Mutational analysis of a minibinder designed against PhoU

The starting design is a 63-residue minibinder with two helices joined by a long loop, and it has no reliably predicted position on its target, the phosphate-specific transport system accessory protein PhoU. All structures and outcomes here are computed, so every statement about binding is a prediction from a modeled interface, not a measurement.

Target sequence: MSRTEYQHQLERLREDVLEMSDVVCQRLRRALEAYERTDEDLAQRVIDGDHEINQLYLDLESDCIDLLALQQPVAGDLRFIASTFKIITDLERIGDLAVNLAEYTKRARRERYPDIDIAHIGTETVLLVEDAMAAYATNDADATADIAATDDEIDSLCERASRIVVLDLVDTRGGDDALLEDVSRMLLTIRDLERVGDHAVNIAARTLYMVDNDDELIY

Starting binder sequence: RDREEFVSLFFDELMDFLDFFFDDSFDDGGYFSSSSSSSDENERALSAFIRRMLERYKRLRER

In silico complex, binder last:
Amino acid sequence: MSRTEYQHQLERLREDVLEMSDVVCQRLRRALEAYERTDEDLAQRVIDGDHEINQLYLDLESDCIDLLALQQPVAGDLRFIASTFKIITDLERIGDLAVNLAEYTKRARRERYPDIDIAHIGTETVLLVEDAMAAYATNDADATADIAATDDEIDSLCERASRIVVLDLVDTRGGDDALLEDVSRMLLTIRDLERVGDHAVNIAARTLYMVDNDDELIY
Amino acid sequence: RDREEFVSLFFDELMDFLDFFFDDSFDDGGYFSSSSSSSDENERALSAFIRRMLERYKRLRER
Repeated sequence: MSRTEYQHQLERLREDVLEMSDVVCQRLRRALEAYERTDEDLAQRVIDGDHEINQLYLDLESDCIDLLALQQPVAGDLRFIASTFKIITDLERIGDLAVNLAEYTKRARRERYPDIDIAHIGTETVLLVEDAMAAYATNDADATADIAATDDEIDSLCERASRIVVLDLVDTRGGDDALLEDVSRMLLTIRDLERVGDHAVNIAARTLYMVDNDDELIY
Repeated sequence: RDREEFVSLFFDELMDFLDFFFDDSFDDGGYFSSSSSSSDENERALSAFIRRMLERYKRLRER
């Protein structure tokens, strides 16, 4: 394969990863919409569609392996492919978190914490993933610091939300099993959204890695 | 006072529990599978932890 053809395949891989990220972000948005509206049918559609993300991951993993194994990449190509493989891993995990949110929607019984705006926190996490993918698309290593700072703000929102839940739990002395299930579901929902932000930071950091020449361990 | 101290302790232990619980979920050797725990199992595990912490607090206040 010529160098020009190999470069075209690397750019195709990037485009395909960006398409995967669009699917993942749309899936997470639909999960958040289902959660906000307590829409069990929409939640079930999010759950039923998870195989699509798994198939995208497997196809892109195979593409990464083929570009490594059957071609003679230069060091910059190796950093790009390695970073891209880790990015599709982060995207697949975000897809799993969207499924979790949809499953929590199906078990929701009554809104207890109106002051906790899950939709707002979730929207901020989706926007952060999109920012991280935009940096990947343009090799913008400088975006990592801003993305990490924004994630710190999301982490603060999540911590304050979790404290509201814990304070209520202590004040009501735990109540019955139904309350504990609602509390547990809310705390897990908050944690999963915080993890989406963590994955966005990971994606930005992988862009920084593939742009920088400081990885001396690449063969 | 006692309430505030317990809430702070509870929050710290909750964060440690969530970190440990998710750390198990991510330790699948780098190959992709669904988390080994379902969301329902996660919910039950967290509920059991919360119940244990609340019983501990109640006993401490009664002394």

Each variant is made from and compared with the current lead, which is initially the starting design. All mutations are in the binder.

1. F11Q in helix 1 and L46T in helix 2 replace two hydrophobic residues with polar ones. Neither original residue has assignable contacts, because the binder's placement is uncertain. The pair is predicted to be neutral. The variant also lacks a dependable pose, and the starting design remains the current lead.

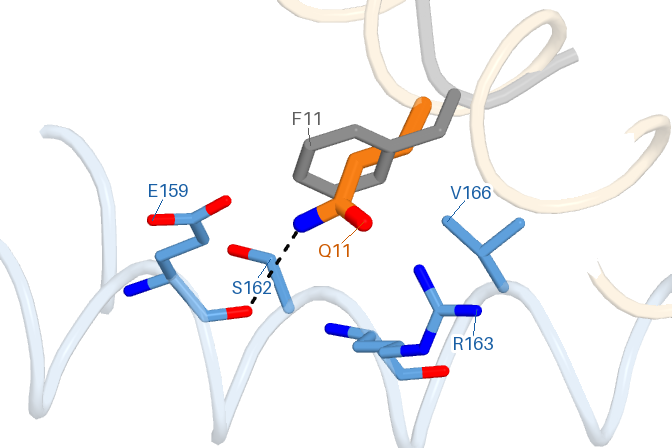
F11Q near target E159, S162, R163 and V166, with the old side chain in gray, the new one in orange and target residues in blue. Only one of the repeated predictions is pictured each time, with dashes for its possible hydrogen bonds; the description keeps to bonds found in a majority of the models.

2. F32M exchanges an aromatic loop residue, whose partners are likewise unknown, for a flexible hydrophobic one. The prediction is essentially unchanged, and the mutation is not kept. The binder still has no settled position from which to read contacts.

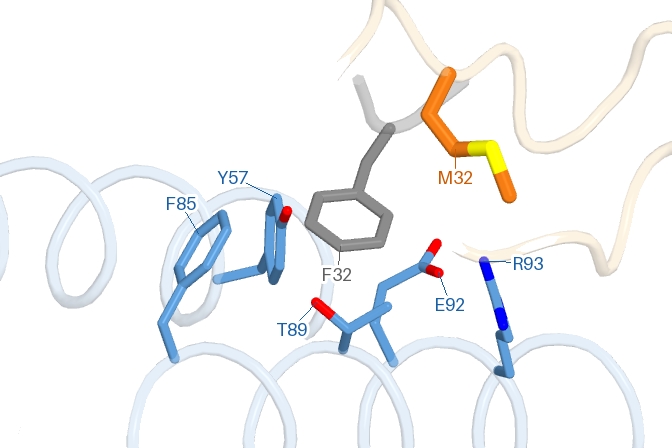
F32M with target Y57, F85, T89, E92 and R93.

3. R3D reverses a charge in helix 1, and E43D shortens an acidic side chain in helix 2, both at positions without defined contacts. The predicted effect is negative, so both are discarded. With neither design reliably placed, contacts cannot explain the decline.

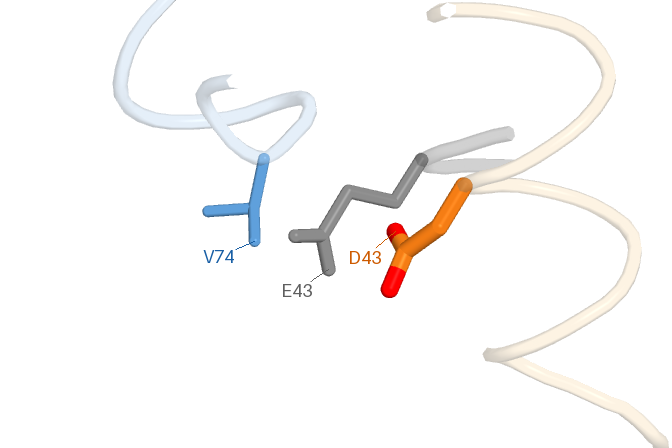
E43D near target V74, with the old binder superimposed on the new pose.

4. F22Y adds a hydroxyl to a ring at the start of the loop, and S47T adds a methyl group in helix 2. The old residues have no established partners. Together the mutations are predicted to be beneficial, and the variant becomes the current lead. The binder now adopts a defined pose against the target's helices. Its Y22 lies against target R191, D192 and R195 and hydrogen-bonds to D192. Its T47 rests on target L180 and forms hydrogen bonds with S184, including through the backbone. Both residues combine packing with directional polar bonding, which may help fix one orientation, but their contributions cannot be separated here.

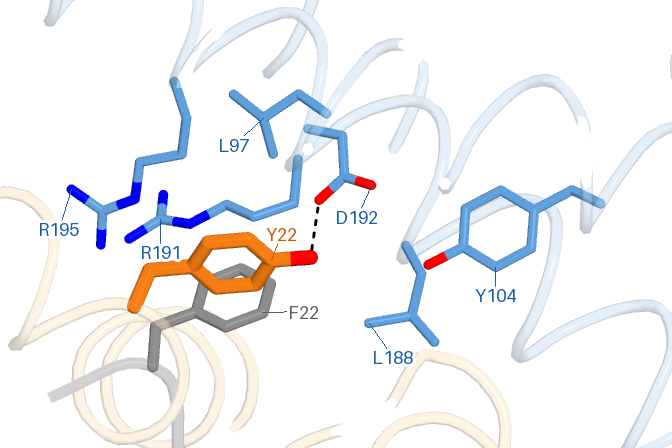
F22Y among target L97, Y104, L188, R191, D192 and R195.

5. E43D and Y57I both alter helix 2. In the current lead, binder E43 forms salt bridges with target R107 and R185 and lies along R185, close to the like-charged E181. Binder Y57 contacts target V170. The combination is predicted to be strongly deleterious and is dropped. The binder loses its defined pose. Aspartate may be too short to span the arginines, which would fit the presence of E43D in variant 3, although the loss of the aromatic ring at position 57 could also be responsible.

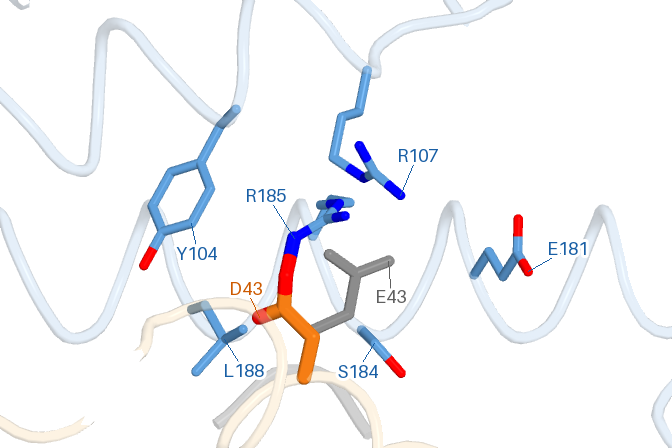
E43D with target Y104, R107, E181, S184, R185 and L188.

6. F11H replaces a ring that lies against target E159, S162 and R163, while D28P alters a loop residue with no persistent contact. The predicted effect is neutral, and the current lead stands. Binder H11 hydrogen-bonds to target S162 and packs against S162, R163 and V166. In the loop, P28 grazes target Y57, T89 and E92, and binder F26 gains a contact with target R93. These additions may be too peripheral to matter, or may only offset the loss of phenylalanine.

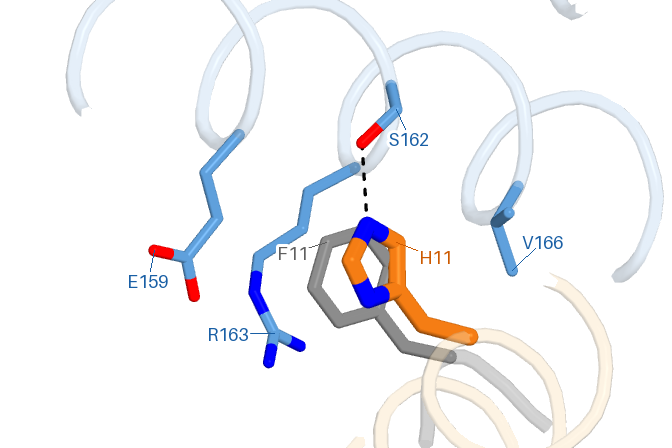
F11H beside target E159, S162, R163 and V166.

7. F26Y adds a hydroxyl to a loop residue that only brushes target N202. It is predicted to be neutral and is not retained. Y26 finds no stable partner, and binder L46 loses its contact with target L187. The loop ring probably contributes little in either form.

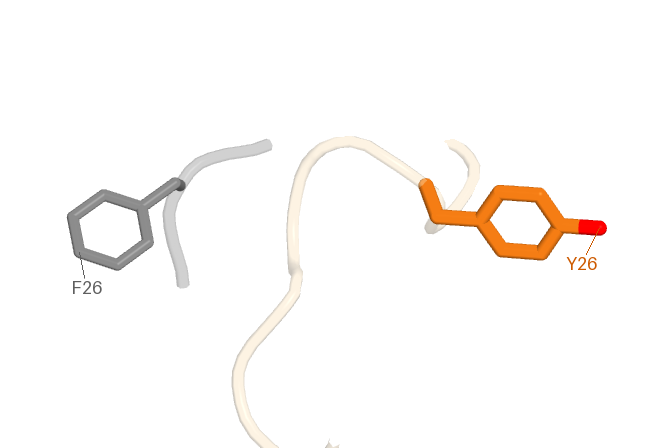
F26Y, with the old binder overlaid on the new pose and no target residue near enough to draw.

8. L18M replaces a branched helix 1 side chain that touches target R191 with a longer, unbranched one. The predicted effect is large and positive, making this variant the current lead. M18 keeps the R191 contact and also reaches target L187 and L188, while binder L46 no longer touches L187. As the only mutation, L18M accounts for the gain. Methionine's reach and flexibility probably let it settle onto a hydrophobic patch that leucine cannot cover from this position.

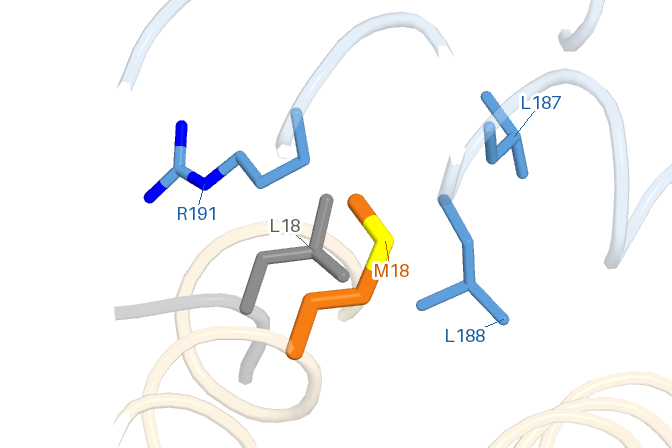
L18M with target L187, L188 and R191.

9. F11Y and L14I modify the same face of helix 1, where F11 contacts target E159, S162 and R163, and L14 contacts target L187. The pair is predicted to be beneficial and is carried forward in the current lead. Y11 keeps those partners and adds target V166, while I14 stays on L187. Binder F10 now meets target V170, and binder E43 is no longer close to the like charge of target E181. A better-seated helix is a plausible explanation. Neither mutation is tested alone, and H11 also reaches V166 in variant 6 without a net gain, so that contact may not be sufficient.

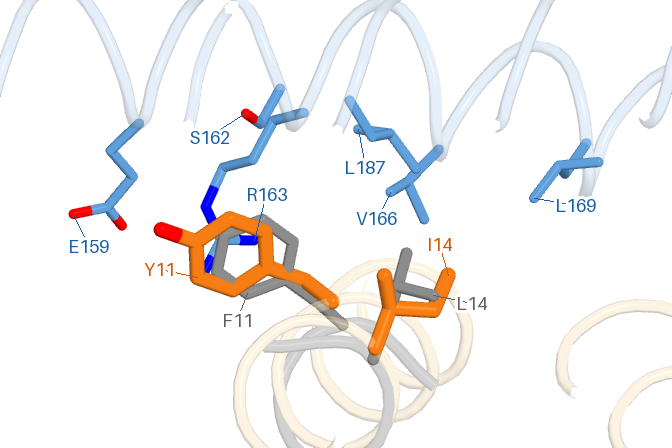
F11Y and L14I with target E159, S162, R163, V166, L169 and L187.

10. F6K puts a lysine in place of a helix 1 ring resting on target V170, and D40F puts a ring in place of a helix 2 aspartate that skims target R107. The combination is predicted to be neutral and is set aside. K6 still contacts V170, F40 lies against R107, and binder F26 picks up target R93. This variant alone cannot distinguish two negligible effects from two that cancel.

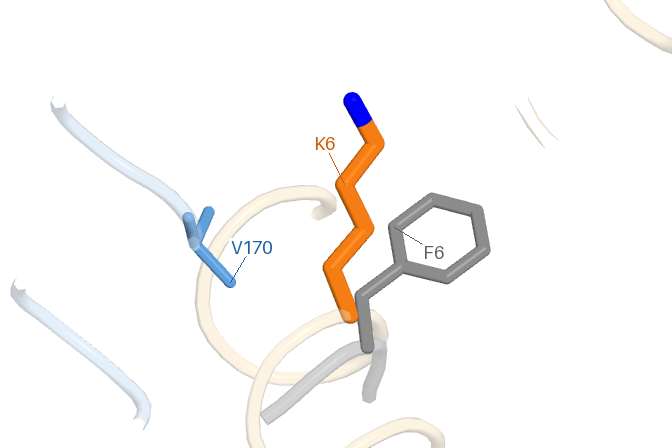
F6K next to target V170.

11. F6K is now made alone, again removing the ring that contacts target V170. The predicted effect is neutral, leaving the current lead in place. K6 maintains the contact, presumably through the aliphatic part of its side chain, which suggests that an aromatic ring is not required here.

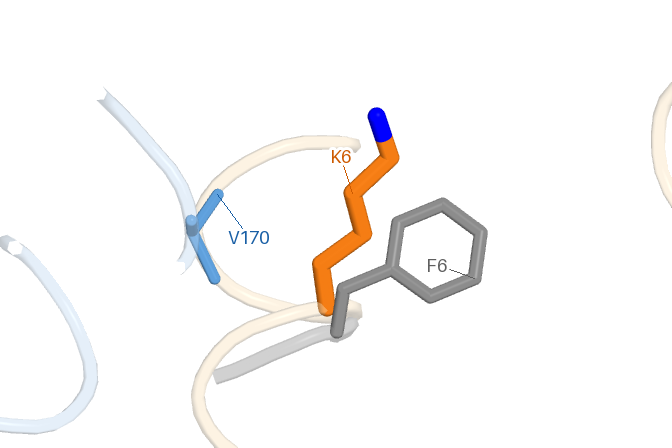
The single mutation F6K, shown with target V170.

12. D40F alone replaces the aspartate at the edge of target R107. It too is predicted to be neutral and is not adopted. F40 packs against R107, while the salt bridge between binder D19 and target R195 disappears, possibly offsetting any gain. Together with variant 11, this indicates that variant 10 combines two individually neutral mutations.

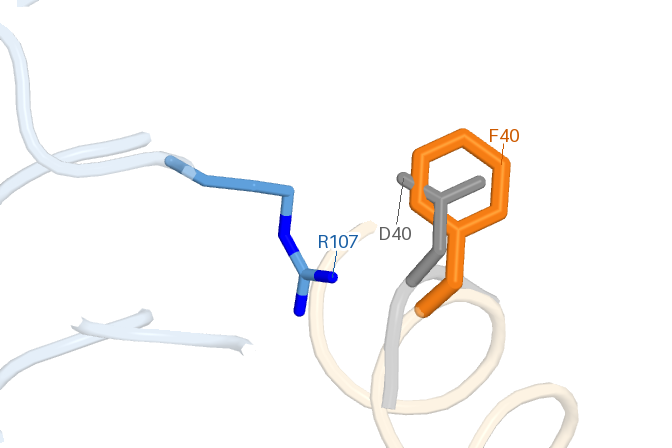
D40F next to target R107.

13. E43V removes the carboxylate that pairs with target R107 and R185, and L46R introduces a charge where leucine lies against target S184 and L188. The predicted effect is strongly negative, and the variant is rejected. No dependable pose remains. Valine cannot form the salt bridges, and arginine would bring positive charge onto a partly hydrophobic surface flanked by target arginines. Either could be damaging, and although every variant that alters E43 fares worse, each also carries a second mutation.

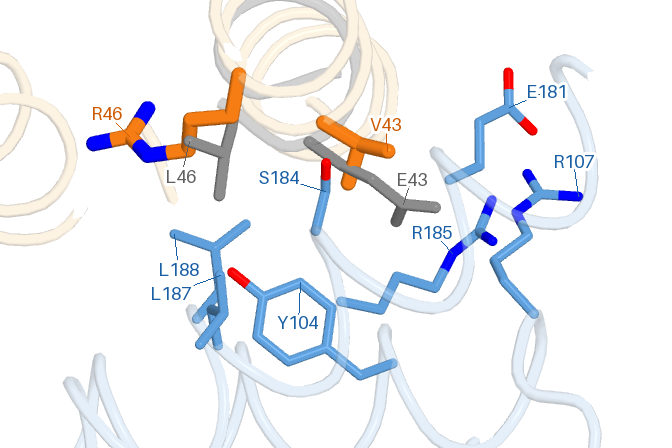
E43V and L46R with target Y104, R107, E181, S184, R185, L187 and L188.

14. S35A removes the hydroxyl from a loop serine that has no lasting contact with the target. The mutation is predicted to be neutral and is not kept. A35 is similarly unengaged, and binder S39 stops packing against target E103 at no evident cost. Position 35 appears to lie outside the interface.

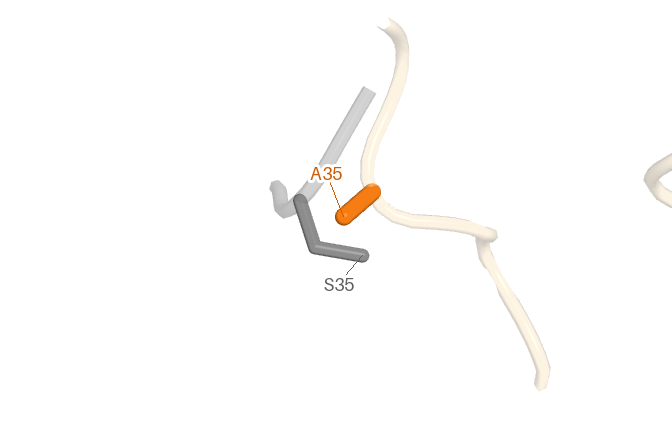
S35A, with no target residue close enough to show.

15. Y22F restores the original phenylalanine, removing the hydroxyl from a residue that bonds to target D192 and packs against R191, D192 and R195. It is paired with Y31D, at a loop position in marginal contact with target R93. The predicted effect is neutral, and the current lead keeps both tyrosines. F22 only grazes R191, and D31 has no steady partner. Binder M18 and F21 lose their contacts with target L187 and L188, respectively, and binder D19 loses its salt bridge to target R195. The contacts do not explain why these losses are tolerated. The result does suggest that the Y22 hydroxyl is dispensable in this background.

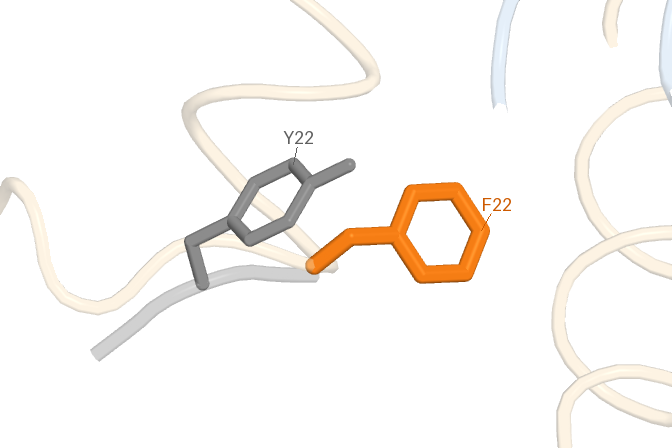
Y22F, with the old binder superimposed on the new pose and no target residue within drawing range.

16. S8N lengthens a helix 1 residue that hydrogen-bonds to target R163, and D40F again replaces the aspartate that lightly touches target R107. The pair is predicted to be neutral, and neither mutation is retained. N8 preserves the hydrogen bond, so either small polar side chain seems adequate. As in variant 12, F40 rests on R107 while binder D19 loses its salt bridge with target R195.

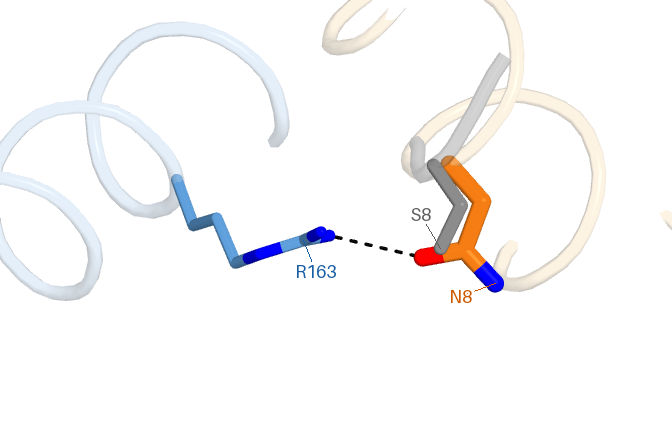
S8N beside target R163.

The best design overall is variant 9, which carries F11Y, L14I, L18M, F22Y and S47T. Its predicted binding is far better than that of the starting design, and its interface is modeled with confidence.

Final binder sequence: RDREEFVSLFYDEIMDFMDFFYDDSFDDGGYFSSSSSSSDENERALTAFIRRMLERYKRLRER

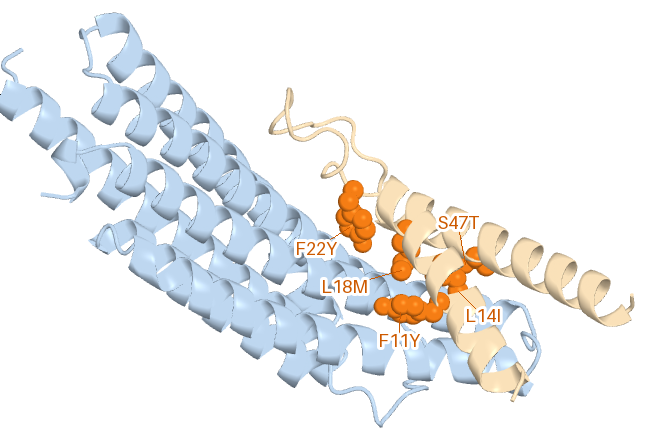
The final complex, with the target in pale blue, the binder in pale orange and the side chains that differ from the start as orange spheres.

The predictions favor a binder that covers PhoU's exposed hydrophobic residues and meets the surrounding arginines with acidic or polar groups. The clearest preference is for methionine over leucine at binder position 18, reaching target L187, L188 and R191. Binder Y11 and I14 are favored as a pair, with the aromatic ring near target R163 and V166 and the branched side chain on L187. Binder Y22 and T47 are also favored as a pair, combining packing with hydrogen bonds to target D192 and S184, although phenylalanine is later tolerated at position 22. Binder V7, F10, F21, L46, I50 and L54 extend the hydrophobic coverage over target L167, L169, V170 and L188.

Around this core, the model pairs binder E43 with target R107 and R185, binder D19 with target R191 and R195, and binder D27 with target R93. Binder R3 and R51 meet target D171 and D177, respectively. The predictions favor keeping glutamate at position 43, leucine at 46 and tyrosine at 57, since the paired mutations E43D with Y57I and E43V with L46R each abolish the defined pose and are best avoided. The substitutions tried at binder positions 6, 8 and 40, and in the loop from 26 to 35, are tolerated but bring no predicted benefit.